Side-chain recognition between a minibinder and RelE

The starting design was an 80-residue minibinder that laid its β-strands across a helical surface of the bacterial translation repressor RelE. All structures and outcomes described here were computed, and none was confirmed by experiment.

Target sequence: MKVVWTPEAEADRFDILEYIADDNPIAAVHMDRLFSDAAAALEHFPMQGRPGTILGTRELIPHENYRLVYELADDRVWVLALMHTARQWPPVPPSQE

Starting binder sequence: SLRIILVFGKGIKVDGKNTDNKVEFTDKDGKKITLTVSDNLNVSLSTDDWSVTSFEKDGFLKVKVESEKDNKLLVIIQLN

Here is the predicted structure of the unmutated complex.
Amino acid sequence: MKVVWTPEAEADRFDILEYIADDNPIAAVHMDRLFSDAAAALEHFPMQGRPGTILGTRELIPHENYRLVYELADDRVWVLALMHTARQWPPVPPSQE
Amino acid sequence: SLRIILVFGKGIKVDGKNTDNKVEFTDKDGKKITLTVSDNLNVSLSTDDWSVTSFEKDGFLKVKVESEKDNKLLVIIQLN
């Protein structure tokens, strides 16, 4: 199943990597590898993530501080968002689900 | 010598690292652009439609390339 990063998820990933690189360039390189490897694993194991907080999505934790949100549609894995786990998710008032 | 250790773009297609000091990428209109880093850490683009900033920290060079249309490229280069 092919993995596709949405423009929004690309922007999320760029912002995270740039933020890390401002303080620690090598840490940004390592984090990029973790994001890349996690997304690549979905190509073979698209069901590995848990059902997401938003109906129709799935989530995985490629690093203890980051959440990757994706969906399965059109015979593809769509990476929808990537965010720090301390950030409120979903963006509307959260339930504790 | 220089070694490119991270290349990531948003809104663009990175065509891959061809050498330790060059990155080729394609903008949204299909135009190919080359980023070149010289041994004295001068950074240049094959076009003047995009801006470049660079910052050296802890033996690495961070290079950001961006257009007015919120298209960006991040490159991290290991120095030595």

At the center of the interface, binder Phe8 and Leu74 rested against target Phe14 and Leu17. Binder Ile5, Leu6 and Ile76 gathered around target Val29, while binder Phe60 covered target Pro25 and Ile26. Lys57, Lys62 and Lys64 of the binder faced an acidic stretch formed by target Glu18, Asp22 and Asp23. Each variant was made from, and compared with, the best design so far, called the parent.

Once Phe8Tyr was in the sequence, predicted affinity was essentially unchanged. In the first strand, the phenylalanine had touched target Glu10, Arg13, Phe14 and Leu17. Tyrosine stayed against the last three and formed a hydrogen bond to the Glu10 backbone, which may only have repaid the cost of taking its hydroxyl out of water.

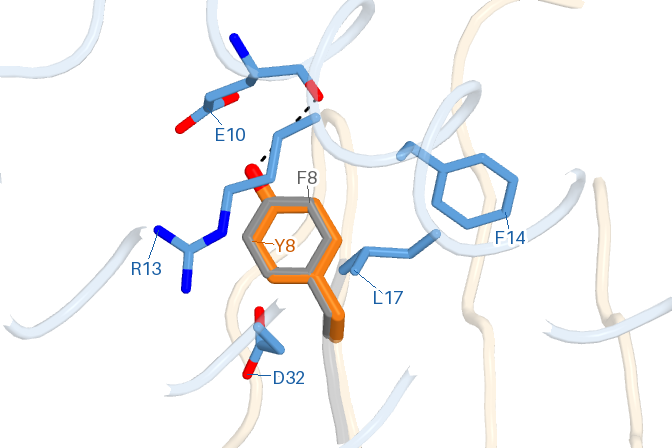
Phe8Tyr is shown with the old side chain in gray, the new one in orange, and target Glu10, Arg13, Phe14, Leu17 and Asp32 in blue. Only one of the repeated predictions is pictured each time, with dashes for its possible hydrogen bonds; the discussion ignores those that don't recur across predictions.

Relative to the parent, Lys72Phe was predicted to strongly disfavor complex formation. Both side chains lay against target Phe14 from the seventh strand, so the contacts did not explain the loss. A flexible, positively charged residue may have suited this acidic face better than a rigid ring.

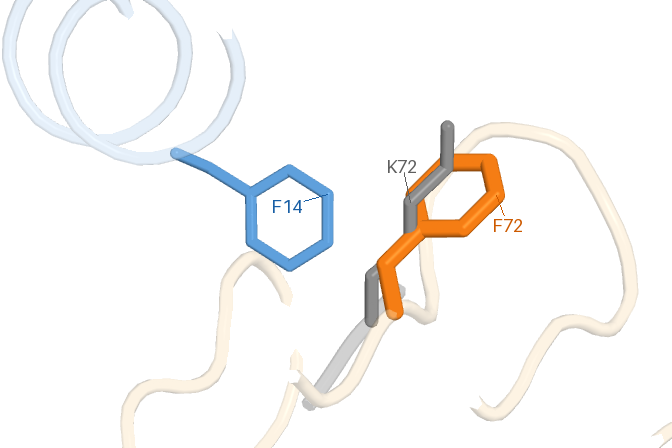
Lys72Phe is shown beside target Phe14.

After Gly11Asn/Phe60Ile, the binder showed a large loss in computed affinity. The loop glycine had made a backbone hydrogen bond to target Glu10, and the sixth-strand phenylalanine had covered target Pro25 and Ile26. The variant could not be placed reliably on the target, and this result alone could not separate the two edits.

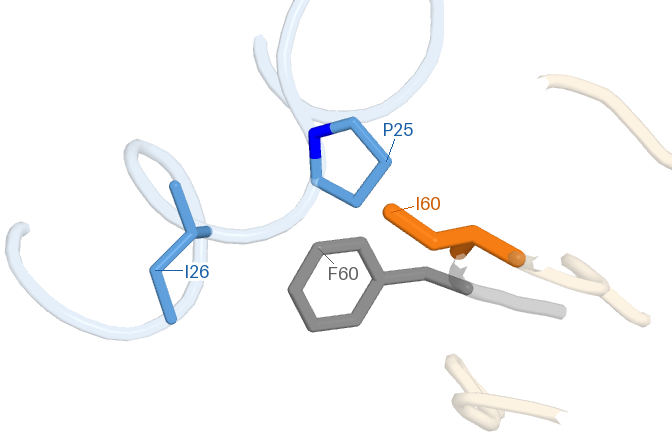
Phe60Ile is laid onto the parent's pose beside target Pro25 and Ile26.

With Gly11Asn alone in the sequence, expected affinity stayed about the same. Asparagine made no lasting contact with the target, so the glycine's hydrogen bond to target Glu10 appeared dispensable. By inference, the preceding loss arose from Phe60Ile or from the combination, perhaps because isoleucine could not replace the broad face of the ring.

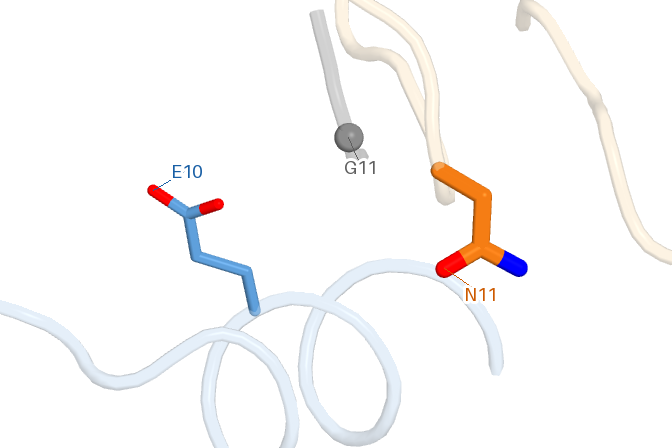
Gly11Asn is shown near target Glu10.

Compared with the parent, Lys57Arg/Leu74Val strongly disfavored the modelled complex. Lys57, in the binder's fifth strand, had leaned on target Asp23, and Leu74, in the seventh, on target Phe14 and Leu17. The shorter valine may have failed to reach that hydrophobic pair, but no dependable arrangement emerged and neither edit was tested alone.

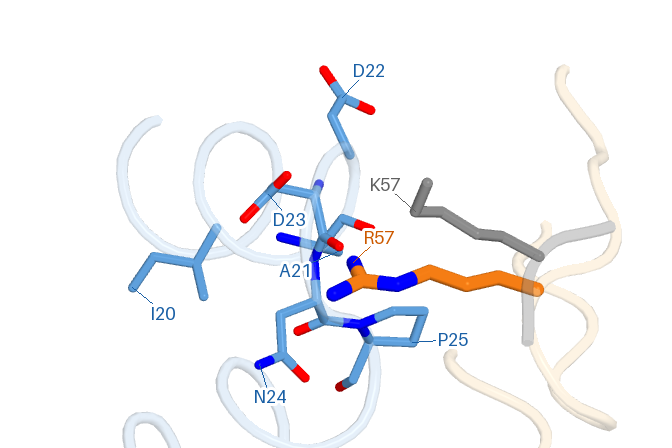
Lys57Arg is laid onto the parent's pose beside the target segment from Ile20 to Pro25.

Following Lys57Tyr, the binder lost predicted affinity. Where lysine had rested against target Asp23, tyrosine formed a hydrogen bond to that residue's backbone and touched target Pro25. These plausible contacts did not account for the decline, although a bulky ring may have been awkward to accommodate here.

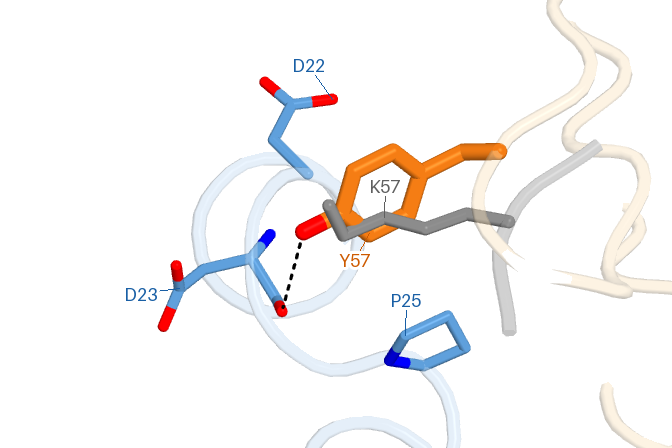
Lys57Tyr is shown with target Asp22, Asp23 and Pro25.

Once Ile5Leu/Asn71Glu was in place, predicted affinity was higher, and this variant became the parent. Leucine in the first strand met target Val29, as isoleucine had, while neither residue at loop position 71 held a steady contact with the target. Leucine's different branching may have improved the fit, but the gain could be assigned only to the pair.

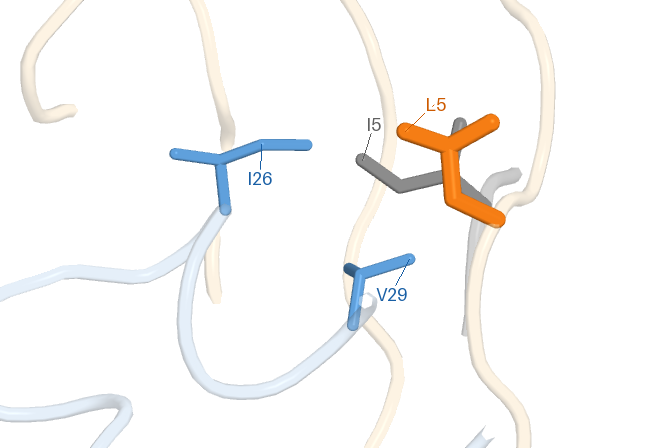
Ile5Leu is shown with target Ile26 and Val29.

Relative to the new parent, Lys64Arg/Ile76Trp was computed to be far less favorable for complex formation. Arginine preserved the sixth strand's salt bridge to target Glu18. In the seventh strand, tryptophan kept isoleucine's contact with target Pro25 but left Val29 for Glu18 and Ala21. Binder Leu6 also parted from target Asp32, and binder Phe8 from target Glu10 and Arg13. The large indole may have shifted the sheet, though a contribution from arginine could not be excluded.

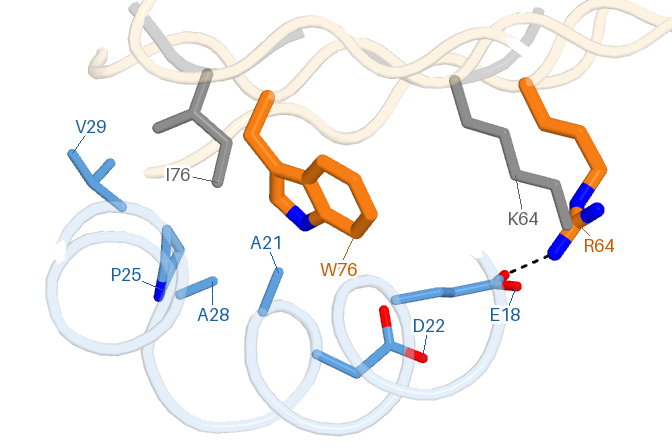
Lys64Arg/Ile76Trp is shown with target residues including Glu18, Ala21, Pro25 and Val29.

After Gly9Phe, modelled affinity fell below that of the parent. The first-strand glycine had only grazed target Glu10 and Phe14, and phenylalanine found no consistent partner on the target. The contacts left the loss unexplained, although the added bulk might have disturbed the binder's own strand.

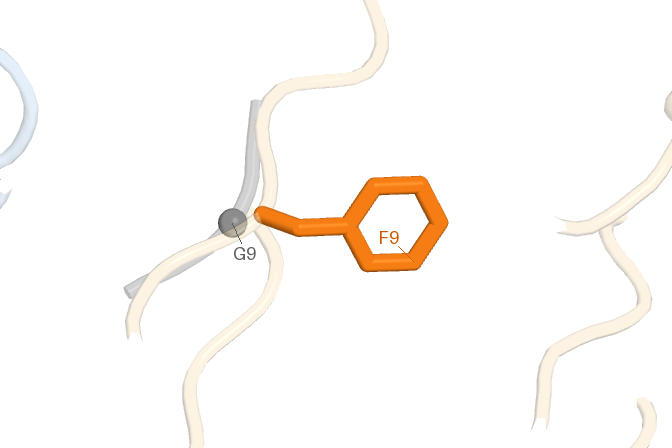
Gly9Phe is shown with no target residue close enough to be drawn.

With Leu6Arg in the sequence, predicted affinity was far lower. The first-strand leucine had lain against target Val29 and Asp32. Arginine formed a salt bridge with Asp32 but came close to the like charge of target Arg13. Despite new contacts elsewhere, binder Leu5 lost target Val29, and binder Phe8 lost target Glu10 and Arg13. Repulsion and poorer nonpolar packing probably outweighed the new ion pairing.

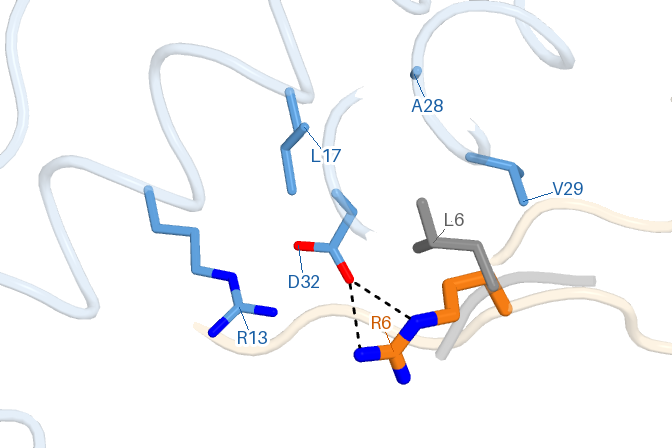
Leu6Arg is shown with target Arg13, Leu17, Ala28, Val29 and Asp32.

Against the parent, Lys10Ala was predicted to favor complex formation, and it was carried forward with Ile5Leu/Asn71Glu. The first-strand lysine had touched target Ala11 and Phe14, whereas alanine sat against Glu10 and Phe14. Binder Lys72 gained a salt bridge to target Asp15, while binder Lys57 gave up a hydrogen bond and a salt bridge to target Asp23. Trimming the long, charged side chain may have let the strand settle and left Asp15 more accessible to Lys72.

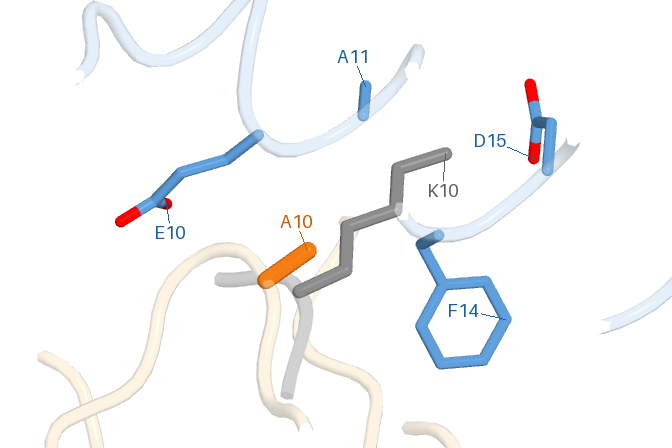
Lys10Ala is shown with target Glu10, Ala11, Phe14 and Asp15.

After Leu74Trp/Ile76Val, the binder showed a large drop in expected affinity, and its position on the target became uncertain. In the parent, these seventh-strand residues had spanned target Phe14, Leu17, Pro25 and Val29. Enlarging one while shortening the other plausibly spoiled an even hydrophobic surface, but their separate effects were unknown.

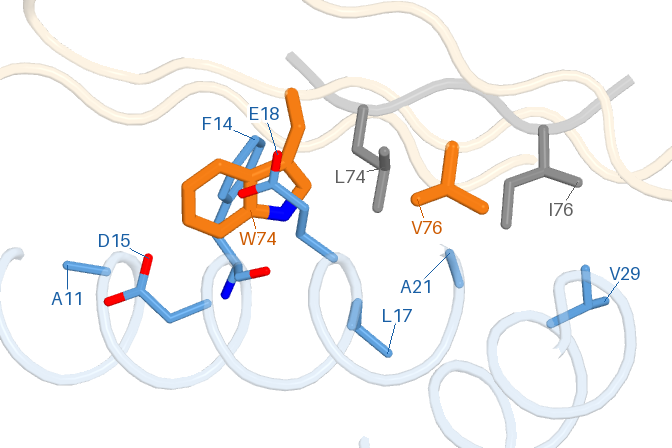
Leu74Trp/Ile76Val is laid onto the parent's pose near target Phe14, Leu17, Glu18 and Val29.

Once Lys57Ile was introduced, computed affinity was much lower. The lysine had lain along target Asp23 and Pro25, and the variant gave no trustworthy pose from which to read new contacts. Together with the tyrosine result, this suggested that the site tolerated stiff, bulky side chains poorly.

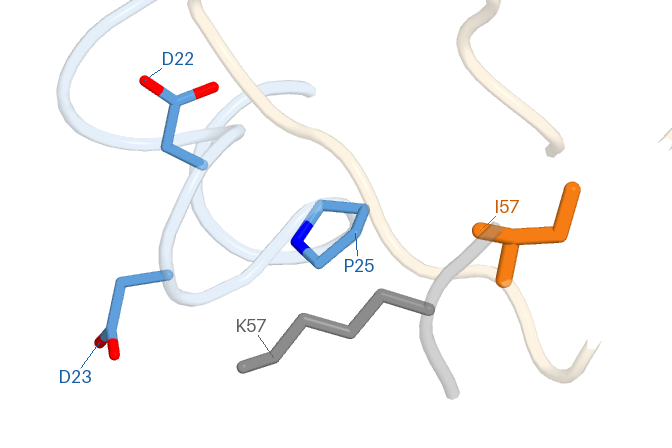
Lys57Ile is laid onto the parent's pose beside target Asp22, Asp23 and Pro25.

Relative to the parent, Thr26Ile/Asn42Asp seemed to leave modelled complex formation unaffected, and the pair was not retained. These positions, in the second and fourth strands, had no persistent contact with the target before or after the edits, consistent with their lying outside the interface.

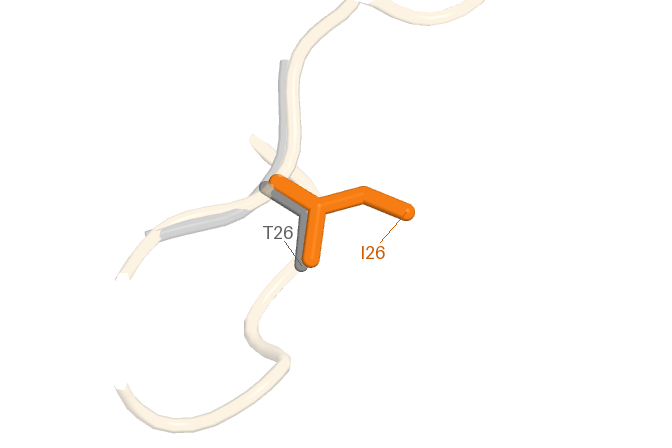
Thr26Ile is shown with no target residue within drawing distance.

Following Leu5Ile/Lys72Ile, the binder suffered a large loss in predicted affinity. Position 5 still met target Val29 and position 72 still met target Phe14, but the salt bridge to target Asp15 was gone. Among other shifts, binder Ala10 lost target Phe14 and binder Phe55 lost target Asp22. The result agreed with a preference for lysine at position 72, although the reversal at position 5 may also have contributed.

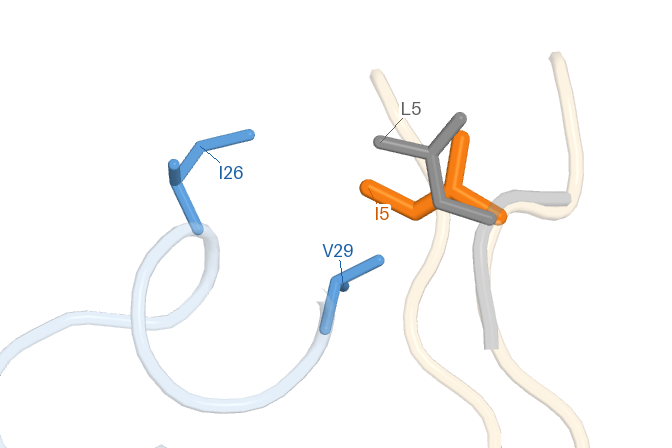
Leu5Ile is shown with target Ile26 and Val29.

With Leu6Ala/Lys72Gln in the sequence, expected affinity was far lower. Alanine still touched target Val29 but no longer reached Asp32, and glutamine stayed on target Phe14 without the salt bridge to Asp15. Binder Phe8 exchanged target Arg13 and Phe14 for Asp32. Lost bulk, lost charge or both could have unsettled the center of the interface.

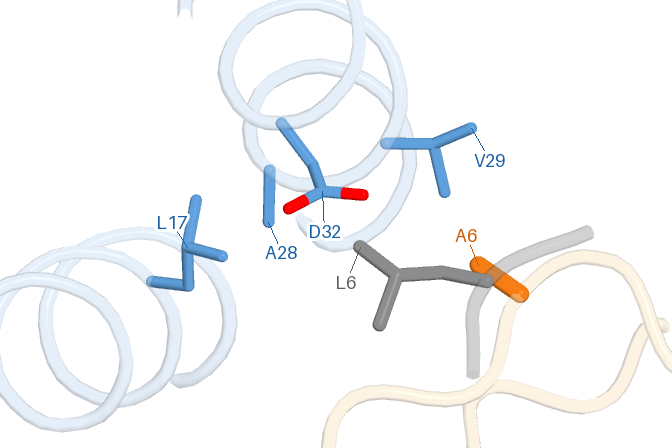
Leu6Ala is shown with target Leu17, Ala28, Val29 and Asp32.

Compared with the parent, Glu71Gln was predicted to make little difference to complex formation. Neither loop residue engaged the target steadily. The negative charge therefore appeared unnecessary, which hinted, without proving it, that leucine had supplied the earlier gain from Ile5Leu/Asn71Glu.

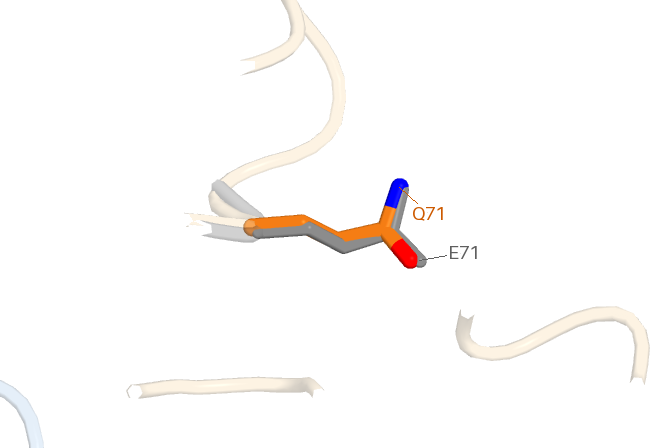
Glu71Gln is shown with no target residue near enough to include.

After Lys57Ser, the binder was roughly level with the parent in computed affinity, and lysine was kept. Serine only brushed target Pro25 and no longer met Asp23. Binder Phe55 also lost target Asp22, and binder Lys62 lost a salt bridge to target Glu18. Since a small neutral residue sufficed, the losses with tyrosine and isoleucine more likely reflected their shape or hydrophobicity than the missing charge.

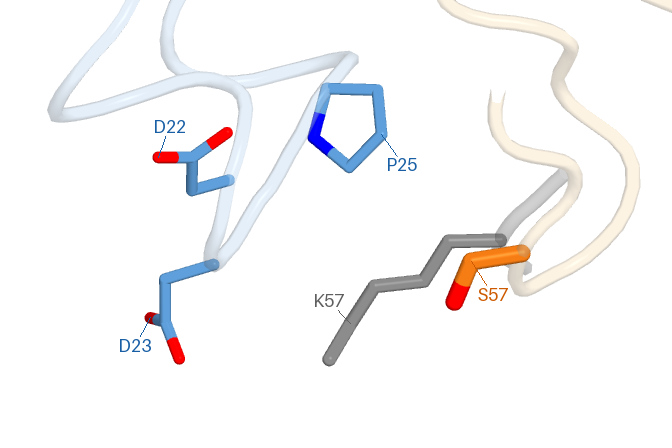
Lys57Ser is shown with target Asp22, Asp23 and Pro25.

Once Thr26Ile alone was in the sequence, predicted affinity was about the same, and the parent stood. Neither threonine nor isoleucine made a stable contact with the target from the second strand, in agreement with the earlier paired variant.

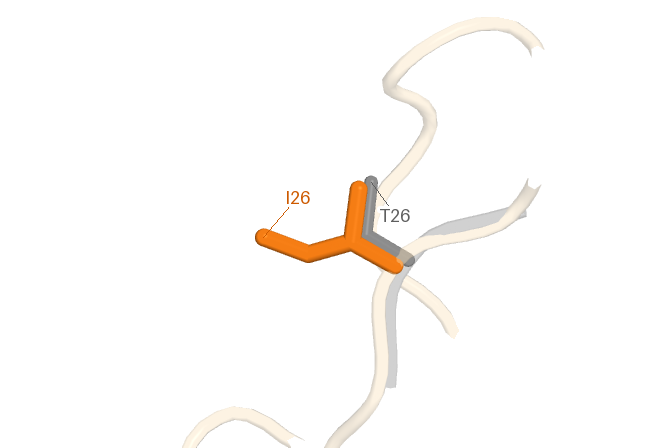
Thr26Ile is shown on the binder, with no target residue close enough to appear.

The best design overall carried Ile5Leu/Lys10Ala/Asn71Glu. It ranked far above the starting design in predicted binding, and its interface was modelled with confidence.

Final binder sequence: SLRILLVFGAGIKVDGKNTDNKVEFTDKDGKKITLTVSDNLNVSLSTDDWSVTSFEKDGFLKVKVESEKDEKLLVIIQLN

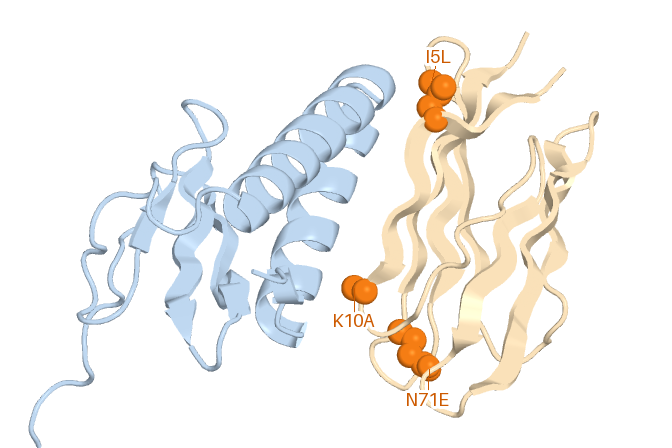
The whole final complex is shown with the target in pale blue, the binder in pale orange, and binder Leu5, Ala10 and Glu71 as orange spheres.

Taken together, the predictions favored a binder that offered this face of RelE a closely fitted hydrophobic surface. That meant phenylalanine or tyrosine at position 8 and leucine at 74 against target Phe14 and Leu17, with leucines at 5 and 6 and isoleucine at 76 around target Val29. Phenylalanine at 60 covered target Pro25 and Ile26. Around this core, the favored design kept lysines at 62 and 64 facing the acidic patch of target Glu18 and Asp22, a lysine at 72 that lay on target Phe14 and paired with Asp15, and a small alanine at 10. The evidence for binder positions 5, 60, 64, 74 and 76 came only from paired edits, and position 62 was never varied.

The predictions disfavored arginine at binder position 6, near target Arg13, as well as phenylalanine at 9 and every variant that removed the lysine at 72. Position 57 accepted lysine or serine but not tyrosine or isoleucine, and both variants that put tryptophan in the seventh strand fared far worse. An added hydrogen bond or salt bridge did not by itself raise predicted affinity, and preserving the fit of the hydrophobic core appeared to matter more.